# Nanobody swaps against a YutG/PgpA domain-containing protein

The target was a YutG/PgpA domain-containing protein from candidate division MSBL1.

Target sequence: MGKCVRKACKESLKSCGFNPGRSLAKRLEEREISYDEILDTAEEAFVKNPSFEEGDVRKKLEEELEDAFKDANLASLILSGLRLEEDGKYGLIPNLPNEVFKSDPVHLLADEIIGMRIANYINGSKGIFEFERIDRNKPGILGKLGPFLDDVIGGLIGGICSRAYERRNQNENS

Starting nanobody, numbered sequentially along the chain: QVQLQESGGGLVQPGGSLRLSCAASGTTIILKTMGWYRQAPGKERELVASILSPELIAYAESVEGRFTISRDNVKNTLYLQMNSLKPEDTAMYYCRDKASDSWGQGTQVTVSS

Computed backbone of the complex, before any changes:
């Protein structure tokens, strides 16, 4: 701690091994949540529509995910879930022992609230609907994540799926 | 042990209304994600509406504006008010507690002239 002075200066942080320019995608990759796994999961969860060709779906989902990853509010919400997942694993969340956290307790609601708020932020009630729809089966990477990350990434996926679907329909009506 | 019991289904003419109830025991439904699902013969069970709080409610596009999900904290009961019913709303309706993944046995809604 005393060897490395905490500074806002980019140069000083690099000398201590900090990289202040780390993207949300990089922060997620550090926890073994890859950009491609999010896209694979979103494509698996996407509601099929006869007017969508298979290649078109992934392209639209990638556009939505790229846009979402540029938003600092979304990054803040997702990172809050990342930090809470880590604190939960180590029993650092007050009144939530790590053994209870590991069992995905039925009385924990904070993860759902964060997930729903992410979905709502991206595409309103339609985002929430898609998040709740895909939660039933937990496709792709969602089945491998802990309570907070499951809901945070699930909310992101529900949001972008619903927005990609909606924007496809808008193009068809214009 | 969570137990959910739906009621309020029945036969109704198109344009009519029904109010479904889901009485919960073994848990409180306050501050929990609760949902209504439906399953028509030969189709998969689909989400109709969900609620965590008054600000976090979602509806299927096919029912938005016609159905209203709500809960009564005193009676520990979830409701689905169904207005302007259509023949395509015919299905078995199920209540779900998301946290425990518990389901009721369902109540039949039939919309027919």
């Amino acid at each position: 701690m005393g060897k490395c002075v905490r500074k806002a200066c980019k140069e000083s942080l690099k000398s201590c091994g900090f990289n202040p320019g780390r993207s949300l995608a990089k922060r997620l990759e550090e926890r073994e949540i890859s950009y491609d796994e999010i896209l694979d999961t979103a494509e698996e969860a996407f509601v099929k529509n006869p007017s969508f060709e298979e290649g078109d779906v992934r392209k639209k989902l990638e556009e939505e995910l790229e846009d979402a990853f540029k938003d600092a509010n979304l990054a803040s919400l997702i990172l809050s879930g990342l930090r809470l997942e880590e604190d939960g694993k180590y029993g650092l969340i007050p009144n939530l022992p790590n053994e209870v956290f590991k069992s995905d307790p039925v009385h924990l609601l904070a993860d759902e609230i964060i997930g729903m708020r992410i979905a709502n932020y991206i595409n309103g009630s339609k985002g929430i609907f898609e998040f709740e729809r895909i939660d039933r089966n937990k496709p792709g990477i969602l089945g491998k994540l802990g309570p907070f990350l499951d809901d945070v990434i699930g909310g992101l996926i529900g949001g972008i799926c619903s927005r990609a679907y909606e924007r496809r329909n808008q193009n068809e009506n214009s | 042990q969570v137990q959910l019991q739906e009621s309020g289904g029945g036969l109704v003419q198109p344009g009519g209304s029904l109010r479904l109830s889901c009485a919960a025991s073994g848990t409180t439904i306050i501050l929990k994600t609760m949902g209504w699902y439906r399953q028509a013969p030969g189709k998969e069970r689909e989400l109709v509406a969900s609620i965590l709080s008054p600000e976090l409610i979602a509806y299927a596009e096919s029912v938005e504006g016609r159905f209203t999900i709500s809960r009564d904290n005193v009676k520990n009961t979830l409701y689905l008010q169904m207005n302007s019913l259509k023949p395509e709303d015919t299905a078995m309706y199920y209540c779900r507690d998301k946290a425990s993944d518990s389901w009721g046995q369902g109540t039949q809604v039939t919309v027919s002239s």

All structures and binding effects described here were predicted by computation, and none was measured.

## Serine 50 to valine

Swapping the binder's serine 50 to valine, in CDR2, greatly improved predicted binding. Serine had only grazed the target's Glu132, whereas valine packed against it. Although glutamate ends in a charge, its stem is hydrocarbon, which probably suited a branched, nonpolar neighbour better than a small hydroxyl. This variant became the parent sequence.

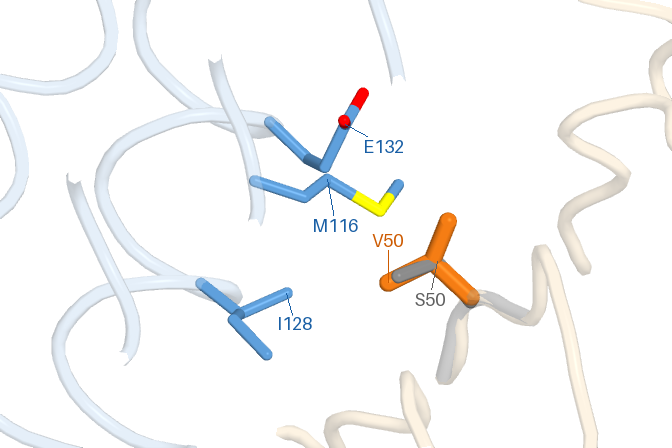
Serine 50 to valine near the target's Met116, Ile128 and Glu132, with the old side chain gray, the new one orange and target residues blue. Dashes in these pictures mark polar contacts in a single prediction; some don't hold up in repeat predictions, and the text doesn't count them.

## Leucine 31 to tyrosine, threonine 33 to leucine, glutamate 55 to tyrosine

These swaps, two in CDR1 and one in CDR2, were predicted to destabilize the complex severely, and were discarded. In the parent, Leu31 had brushed the target's Leu109, Thr33 had packed against its Met116, and Glu55 had formed a salt bridge with its Arg117. The variant could not be placed reliably on the target. Added bulk or the missing negative charge could have been responsible.

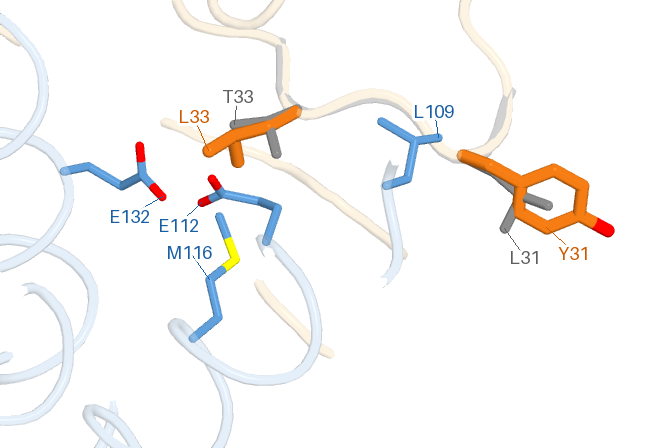
Leucine 31 to tyrosine and threonine 33 to leucine, overlaid on the parent's pose near the target's Leu109, Glu112, Met116 and Glu132.

## Lysine 32 to arginine, valine 50 to serine, serine 100 to threonine

With one swap in each CDR, predicted binding fell sharply, and the parent was kept. Arg32 skimmed the target's Val106 and Leu109 as lysine had, and Thr100 remained at the edge of its Val106. Ser50, however, gave up valine's packing against the target's Glu132. Because this reversed a large gain already seen in isolation, it was the likeliest cause.

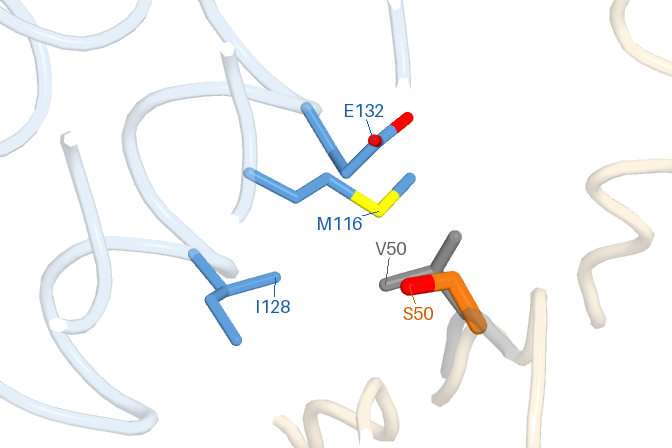
Valine 50 to serine beside the target's Met116, Ile128 and Glu132.

## Alanine 58 to glycine, tyrosine 59 to valine, serine 100 to threonine

Two swaps in CDR2 and one in CDR3 were together predicted to stabilize the complex, and all were carried forward. Ala58 had packed against the target's Ser125, Ile128 and Phe129, which glycine only grazed. Val59 lightly met the target's Ser125 as well as the Phe129 that tyrosine had brushed. Thr100 held no consistent contact, and Ala99 stopped packing against the target's Val106.

The gains appeared next door: Leu56 now reached the target's Asn120 and Ile128, and the Ile57 backbone hydrogen-bonded to its Ser125. Smaller side chains may have let CDR2 settle closer, though no single swap could be credited.

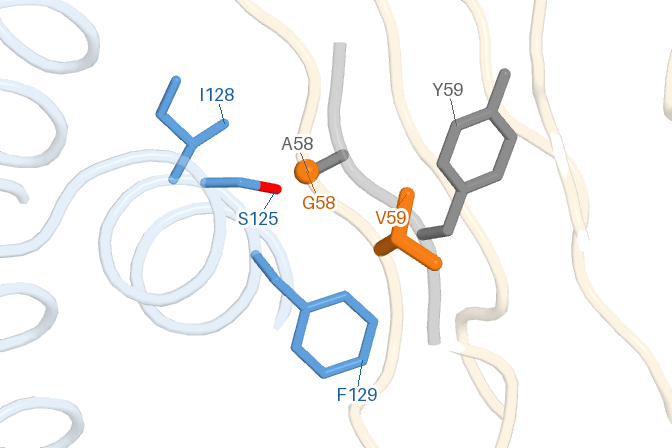
Alanine 58 to glycine and tyrosine 59 to valine, with the target's Ser125, Ile128 and Phe129.

## Leucine 52 to phenylalanine, lysine 98 to isoleucine, alanine 99 to glycine

This variant, altered in CDR2 and CDR3, had far weaker predicted binding and was dropped. No dependable pose emerged. Leu52 had rested on the target's Ile113 and Met116, while Ala99 had only skirted its Val106. Lys98 had packed against the target's Glu112 and Glu132 and formed salt bridges with its Glu132 and Asp135. Isoleucine cannot pair with those acids, and a rigid ring at 52 may also have fitted poorly.

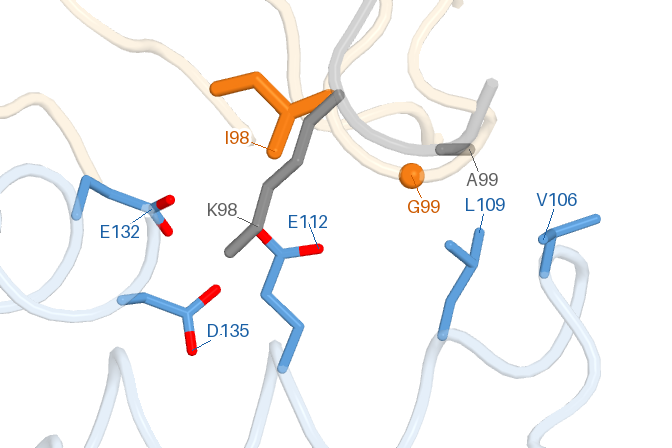
Lysine 98 to isoleucine and alanine 99 to glycine near the target's Val106, Leu109, Glu112, Glu132 and Asp135.

## Leucine 52 to tyrosine, arginine 96 to glycine

Pairing these CDR2 and CDR3 swaps was predicted to destabilize the complex greatly, so the parent stayed. Glycine removed a positive charge from beside the target's Arg136, which might have eased repulsion, yet the binder's placement became uncertain. Tyrosine may have been too broad for leucine's spot on the target's Ile113 and Met116, or glycine may have loosened CDR3.

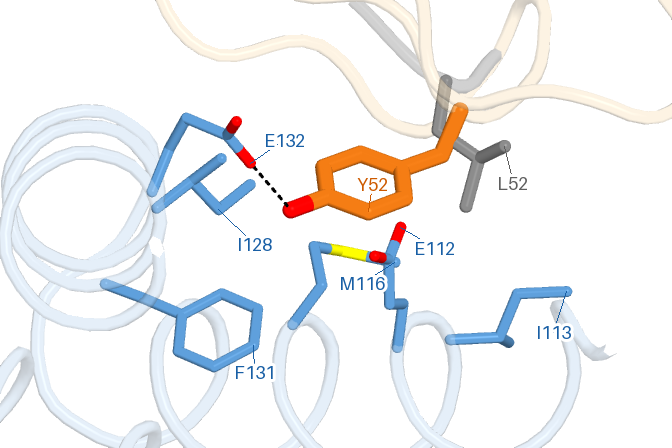
Leucine 52 to tyrosine among the target's Glu112, Ile113, Met116, Ile128, Phe131 and Glu132.

## Leucine 52 to aspartate, leucine 56 to phenylalanine, isoleucine 57 to leucine

Three CDR2 swaps heavily reduced predicted binding and were rejected. The parent's contacts ran from Leu52 to the target's Ile113 and Met116, from Leu56 to its Met116, Arg117, Asn120 and Ile128, and from the Ile57 backbone to its Ser125. The variant had no trustworthy pose for comparison. Aspartate was a plausible culprit, since burying a charge against nonpolar residues is costly, but phenylalanine could also have crowded the site.

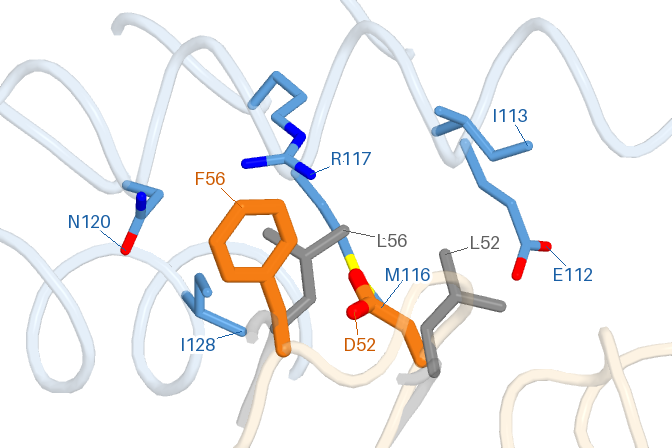
Leucine 52 to aspartate and leucine 56 to phenylalanine, overlaid on the parent's pose near the target's Ile113, Met116, Arg117 and Ile128.

## Arginine 96 to aspartate, alanine 99 to methionine

Predicted binding was reduced by these two CDR3 swaps, and neither was kept. Locally, both looked attractive: Asp96 turned a like-charge encounter with the target's Arg136 into a salt bridge, and Met99 packed against its Val106, which alanine had only brushed. Elsewhere, Leu56 lost its packing with the target's Asn120, and Lys98 with its Glu132. The new contacts may have come at the expense of the overall fit.

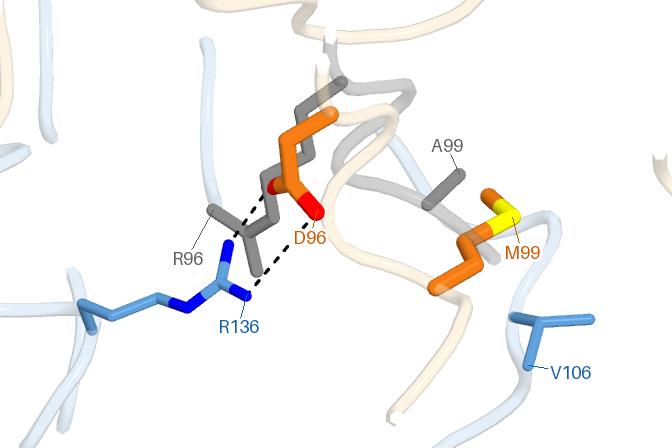
Arginine 96 to aspartate and alanine 99 to methionine, with the target's Val106 and Arg136.

## Glycine 58 to histidine

On its own, glycine 58 to histidine in CDR2 was predicted to be strongly destabilizing, and glycine was retained. It had lain just within reach of the target's Ser125, Ile128 and Phe129, whereas histidine left the binding mode unresolved. Alanine had already packed against all three, so there was probably too little room for a ring.

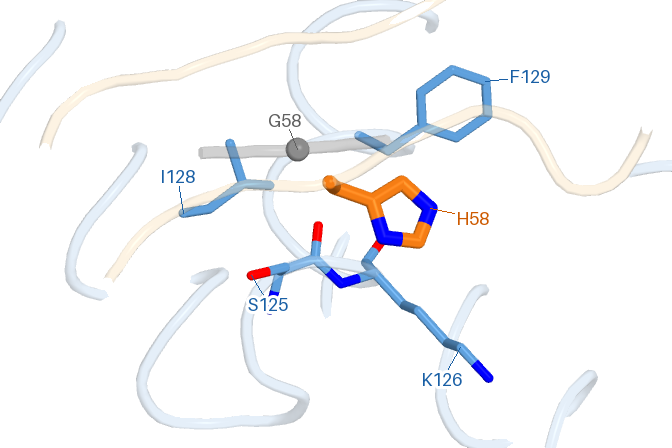
Glycine 58 to histidine beside the target's Ser125, Lys126, Ile128 and Phe129.

## Isoleucine 57 to valine, arginine 96 to tryptophan

These swaps in CDR2 and CDR3 left predicted binding essentially unchanged, and the parent was not replaced. Val57 preserved the hydrogen bond to the target's Ser125, understandably for a bond made by the backbone. Trp96 removed the positive charge near the target's Arg136 but made only glancing contact with that residue and Glu132. The like-charge pairing therefore seemed to cost little.

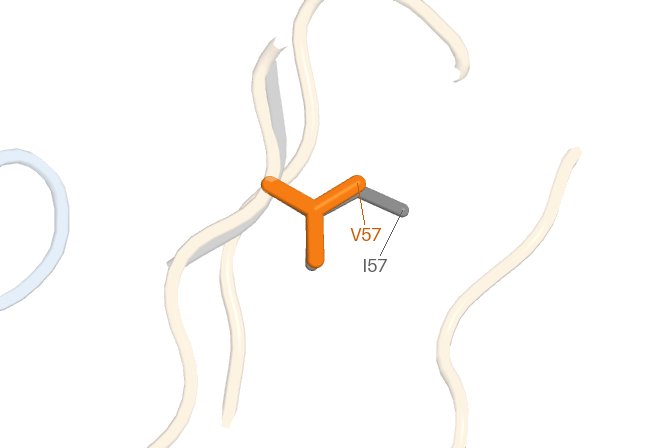
Isoleucine 57 to valine, with no target residue close enough to be drawn.

## Lysine 98 to methionine

The single CDR3 swap of lysine 98 to methionine caused a large drop in predicted binding and was abandoned. No convincing complex was modelled. Methionine resembles lysine in its long, flexible shape but lacks the charge. This suggested that packing against the target's Glu112 and Glu132 was not enough without the salt bridges to its Glu132 and Asp135.

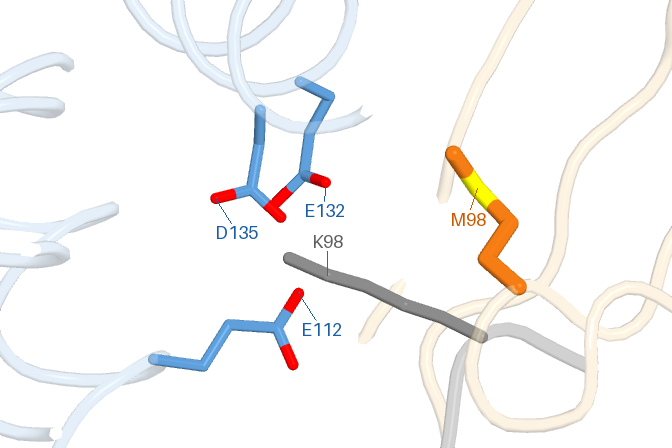
Lysine 98 to methionine facing the target's Glu112, Glu132 and Asp135.

## Leucine 56 to alanine

Shortening leucine 56 to alanine in CDR2 was predicted to destabilize the complex, so leucine stayed. Alanine still packed against the target's Met116 but no longer reached its Arg117, Asn120 or Ile128. The binder's Arg96 also moved away from the target's Arg136, without making up the loss. Leucine's value probably lay in spanning several neighbours at once.

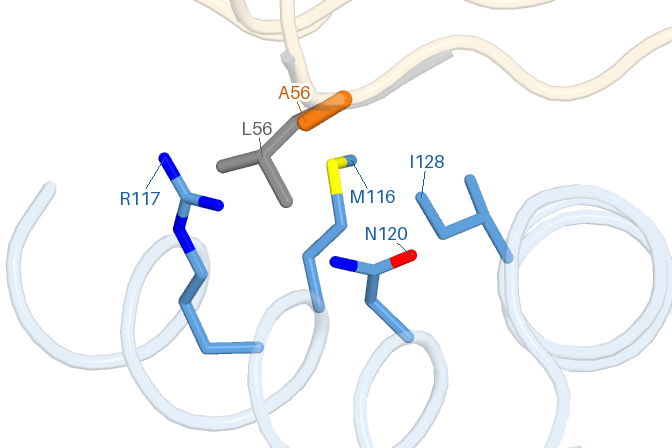
Leucine 56 to alanine near the target's Met116, Arg117, Asn120 and Ile128.

## Lysine 32 to arginine, leucine 52 to methionine

Predicted binding improved with these CDR1 and CDR2 swaps, and the variant became the parent sequence. Lys32 had lacked a stable contact, whereas arginine brushed the target's Val106 and Leu109. Met52 kept leucine's packing against the target's Ile113 and Met116 and extended it to Glu112. A slender, flexible, nonpolar chain may have fitted where rings and aspartate had not, although no swap at 52 was tested alone.

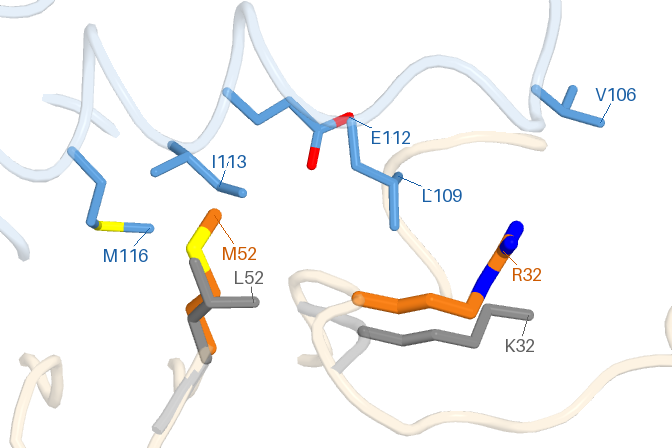
Lysine 32 to arginine and leucine 52 to methionine, with the target's Val106, Leu109, Glu112, Ile113 and Met116.

## Leucine 31 to glutamate, isoleucine 57 to valine, lysine 98 to tyrosine

This variant, touching all three CDRs, was predicted to bind much more weakly and was set aside. Its position on the target was uncertain. Leu31 had only skimmed the target's Leu109, and valine at 57 had earlier preserved the bond to its Ser125. Suspicion fell mainly on Tyr98 which, like isoleucine and methionine, offered no positive charge to the target's Glu132 and Asp135.

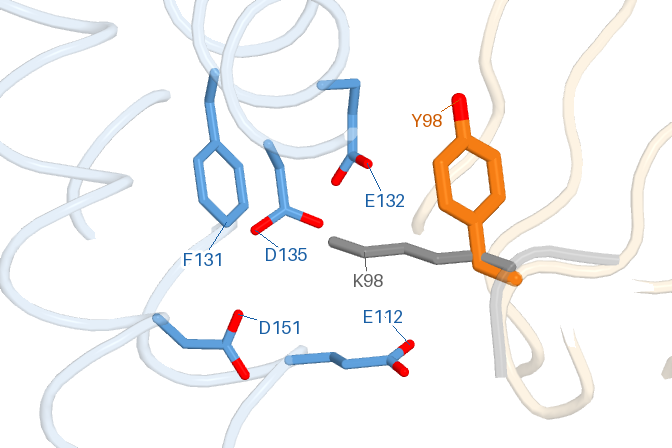
Lysine 98 to tyrosine, overlaid on the parent's pose near the target's Glu112, Glu132, Asp135 and Asp151.

## Threonine 33 to lysine, isoleucine 57 to threonine, valine 59 to methionine

One CDR1 swap and two in CDR2 reduced predicted binding, leaving the parent in place. Thr57 and Met59 kept their predecessors' contacts. Lys33 traded threonine's hydrogen bond to the target's Glu112 for packing against its Met116 and Glu132 and a salt bridge to the latter.

The binder's Tyr37 gained a hydrogen bond, and Arg96 a salt bridge, to that same glutamate. Lys98, however, lost hold of it and paired with the target's Glu112. The added charge may have displaced a better arrangement.

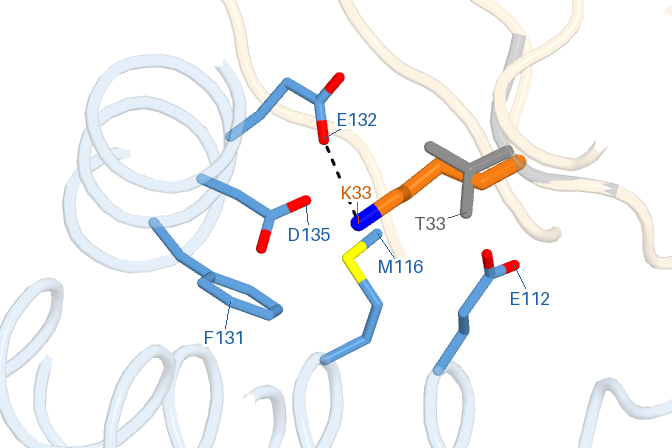
Threonine 33 to lysine among the target's Glu112, Met116, Glu132 and Asp135.

## Isoleucine 30 to proline, threonine 33 to asparagine, valine 50 to alanine

These swaps in CDR1 and CDR2 were predicted to destabilize the complex substantially and were not adopted. Position 30 still had no steady contact. Asn33 kept the hydrogen bond to the target's Glu112 and added one to its Glu132, against which Ala50 still packed. The binder's Arg32 gained packing with the target's Leu109, and Glu61 a salt bridge with its Arg168, while Tyr37 lost packing with its Arg136.

These contacts did not explain so large a decline. Proline may have strained CDR1, or alanine may have filled less space than valine.

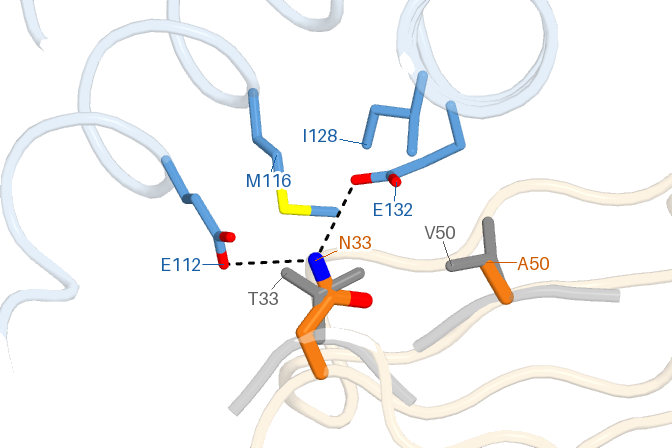
Threonine 33 to asparagine and valine 50 to alanine near the target's Glu112, Met116, Ile128 and Glu132.

## The resulting nanobody

The best design carried Arg32, Val50, Met52, Gly58, Val59 and Thr100. Its interface was modelled with confidence, and its predicted binding was greatly improved over the start.

Final sequence: QVQLQESGGGLVQPGGSLRLSCAASGTTIILRTMGWYRQAPGKERELVAVIMSPELIGVAESVEGRFTISRDNVKNTLYLQMNSLKPEDTAMYYCRDKATDSWGQGTQVTVSS

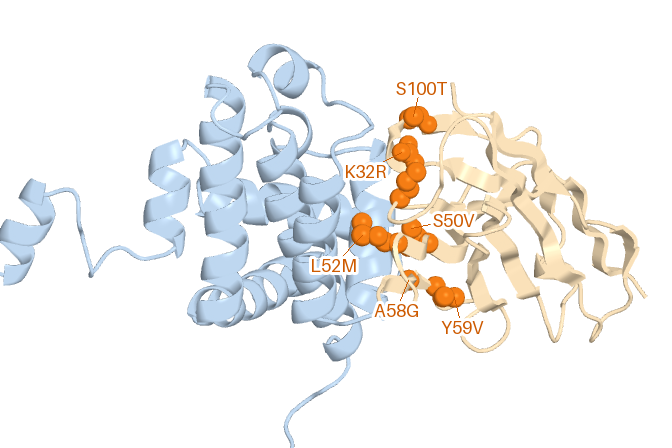
The whole final complex, with the target pale blue, the binder pale orange and side chains that differ from the start as orange spheres.

## What the predictions favored

On this largely helical site, the predictions favored a positive charge at binder position 98, where lysine paired with the target's Glu132 and Asp135. They also favored nonpolar, ring-free side chains in CDR2: valine at 50 against the target's Glu132, methionine or leucine at 52 on its Ile113 and Met116, and leucine at 56 spanning its Met116, Arg117, Asn120 and Ile128. Position 58 did best kept very small, beside the backbone hydrogen bond from 57 to the target's Ser125.

Supporting polar contacts joined the binder's Thr33, Glu55 and Glu64 to the target's Glu112, Arg117 and Lys126, respectively. In the framework, Leu47 and Ala60 covered the target's Phe129, while Tyr37 and Trp103 packed against its Arg136.

The predictions disfavored an uncharged residue at 98, serine at 50, alanine at 56 and histidine at 58. With less certainty, because other swaps accompanied them, they argued against rings or aspartate at 52 and against replacing Thr33. New salt bridges did not improve predicted binding when established contacts were lost alongside them.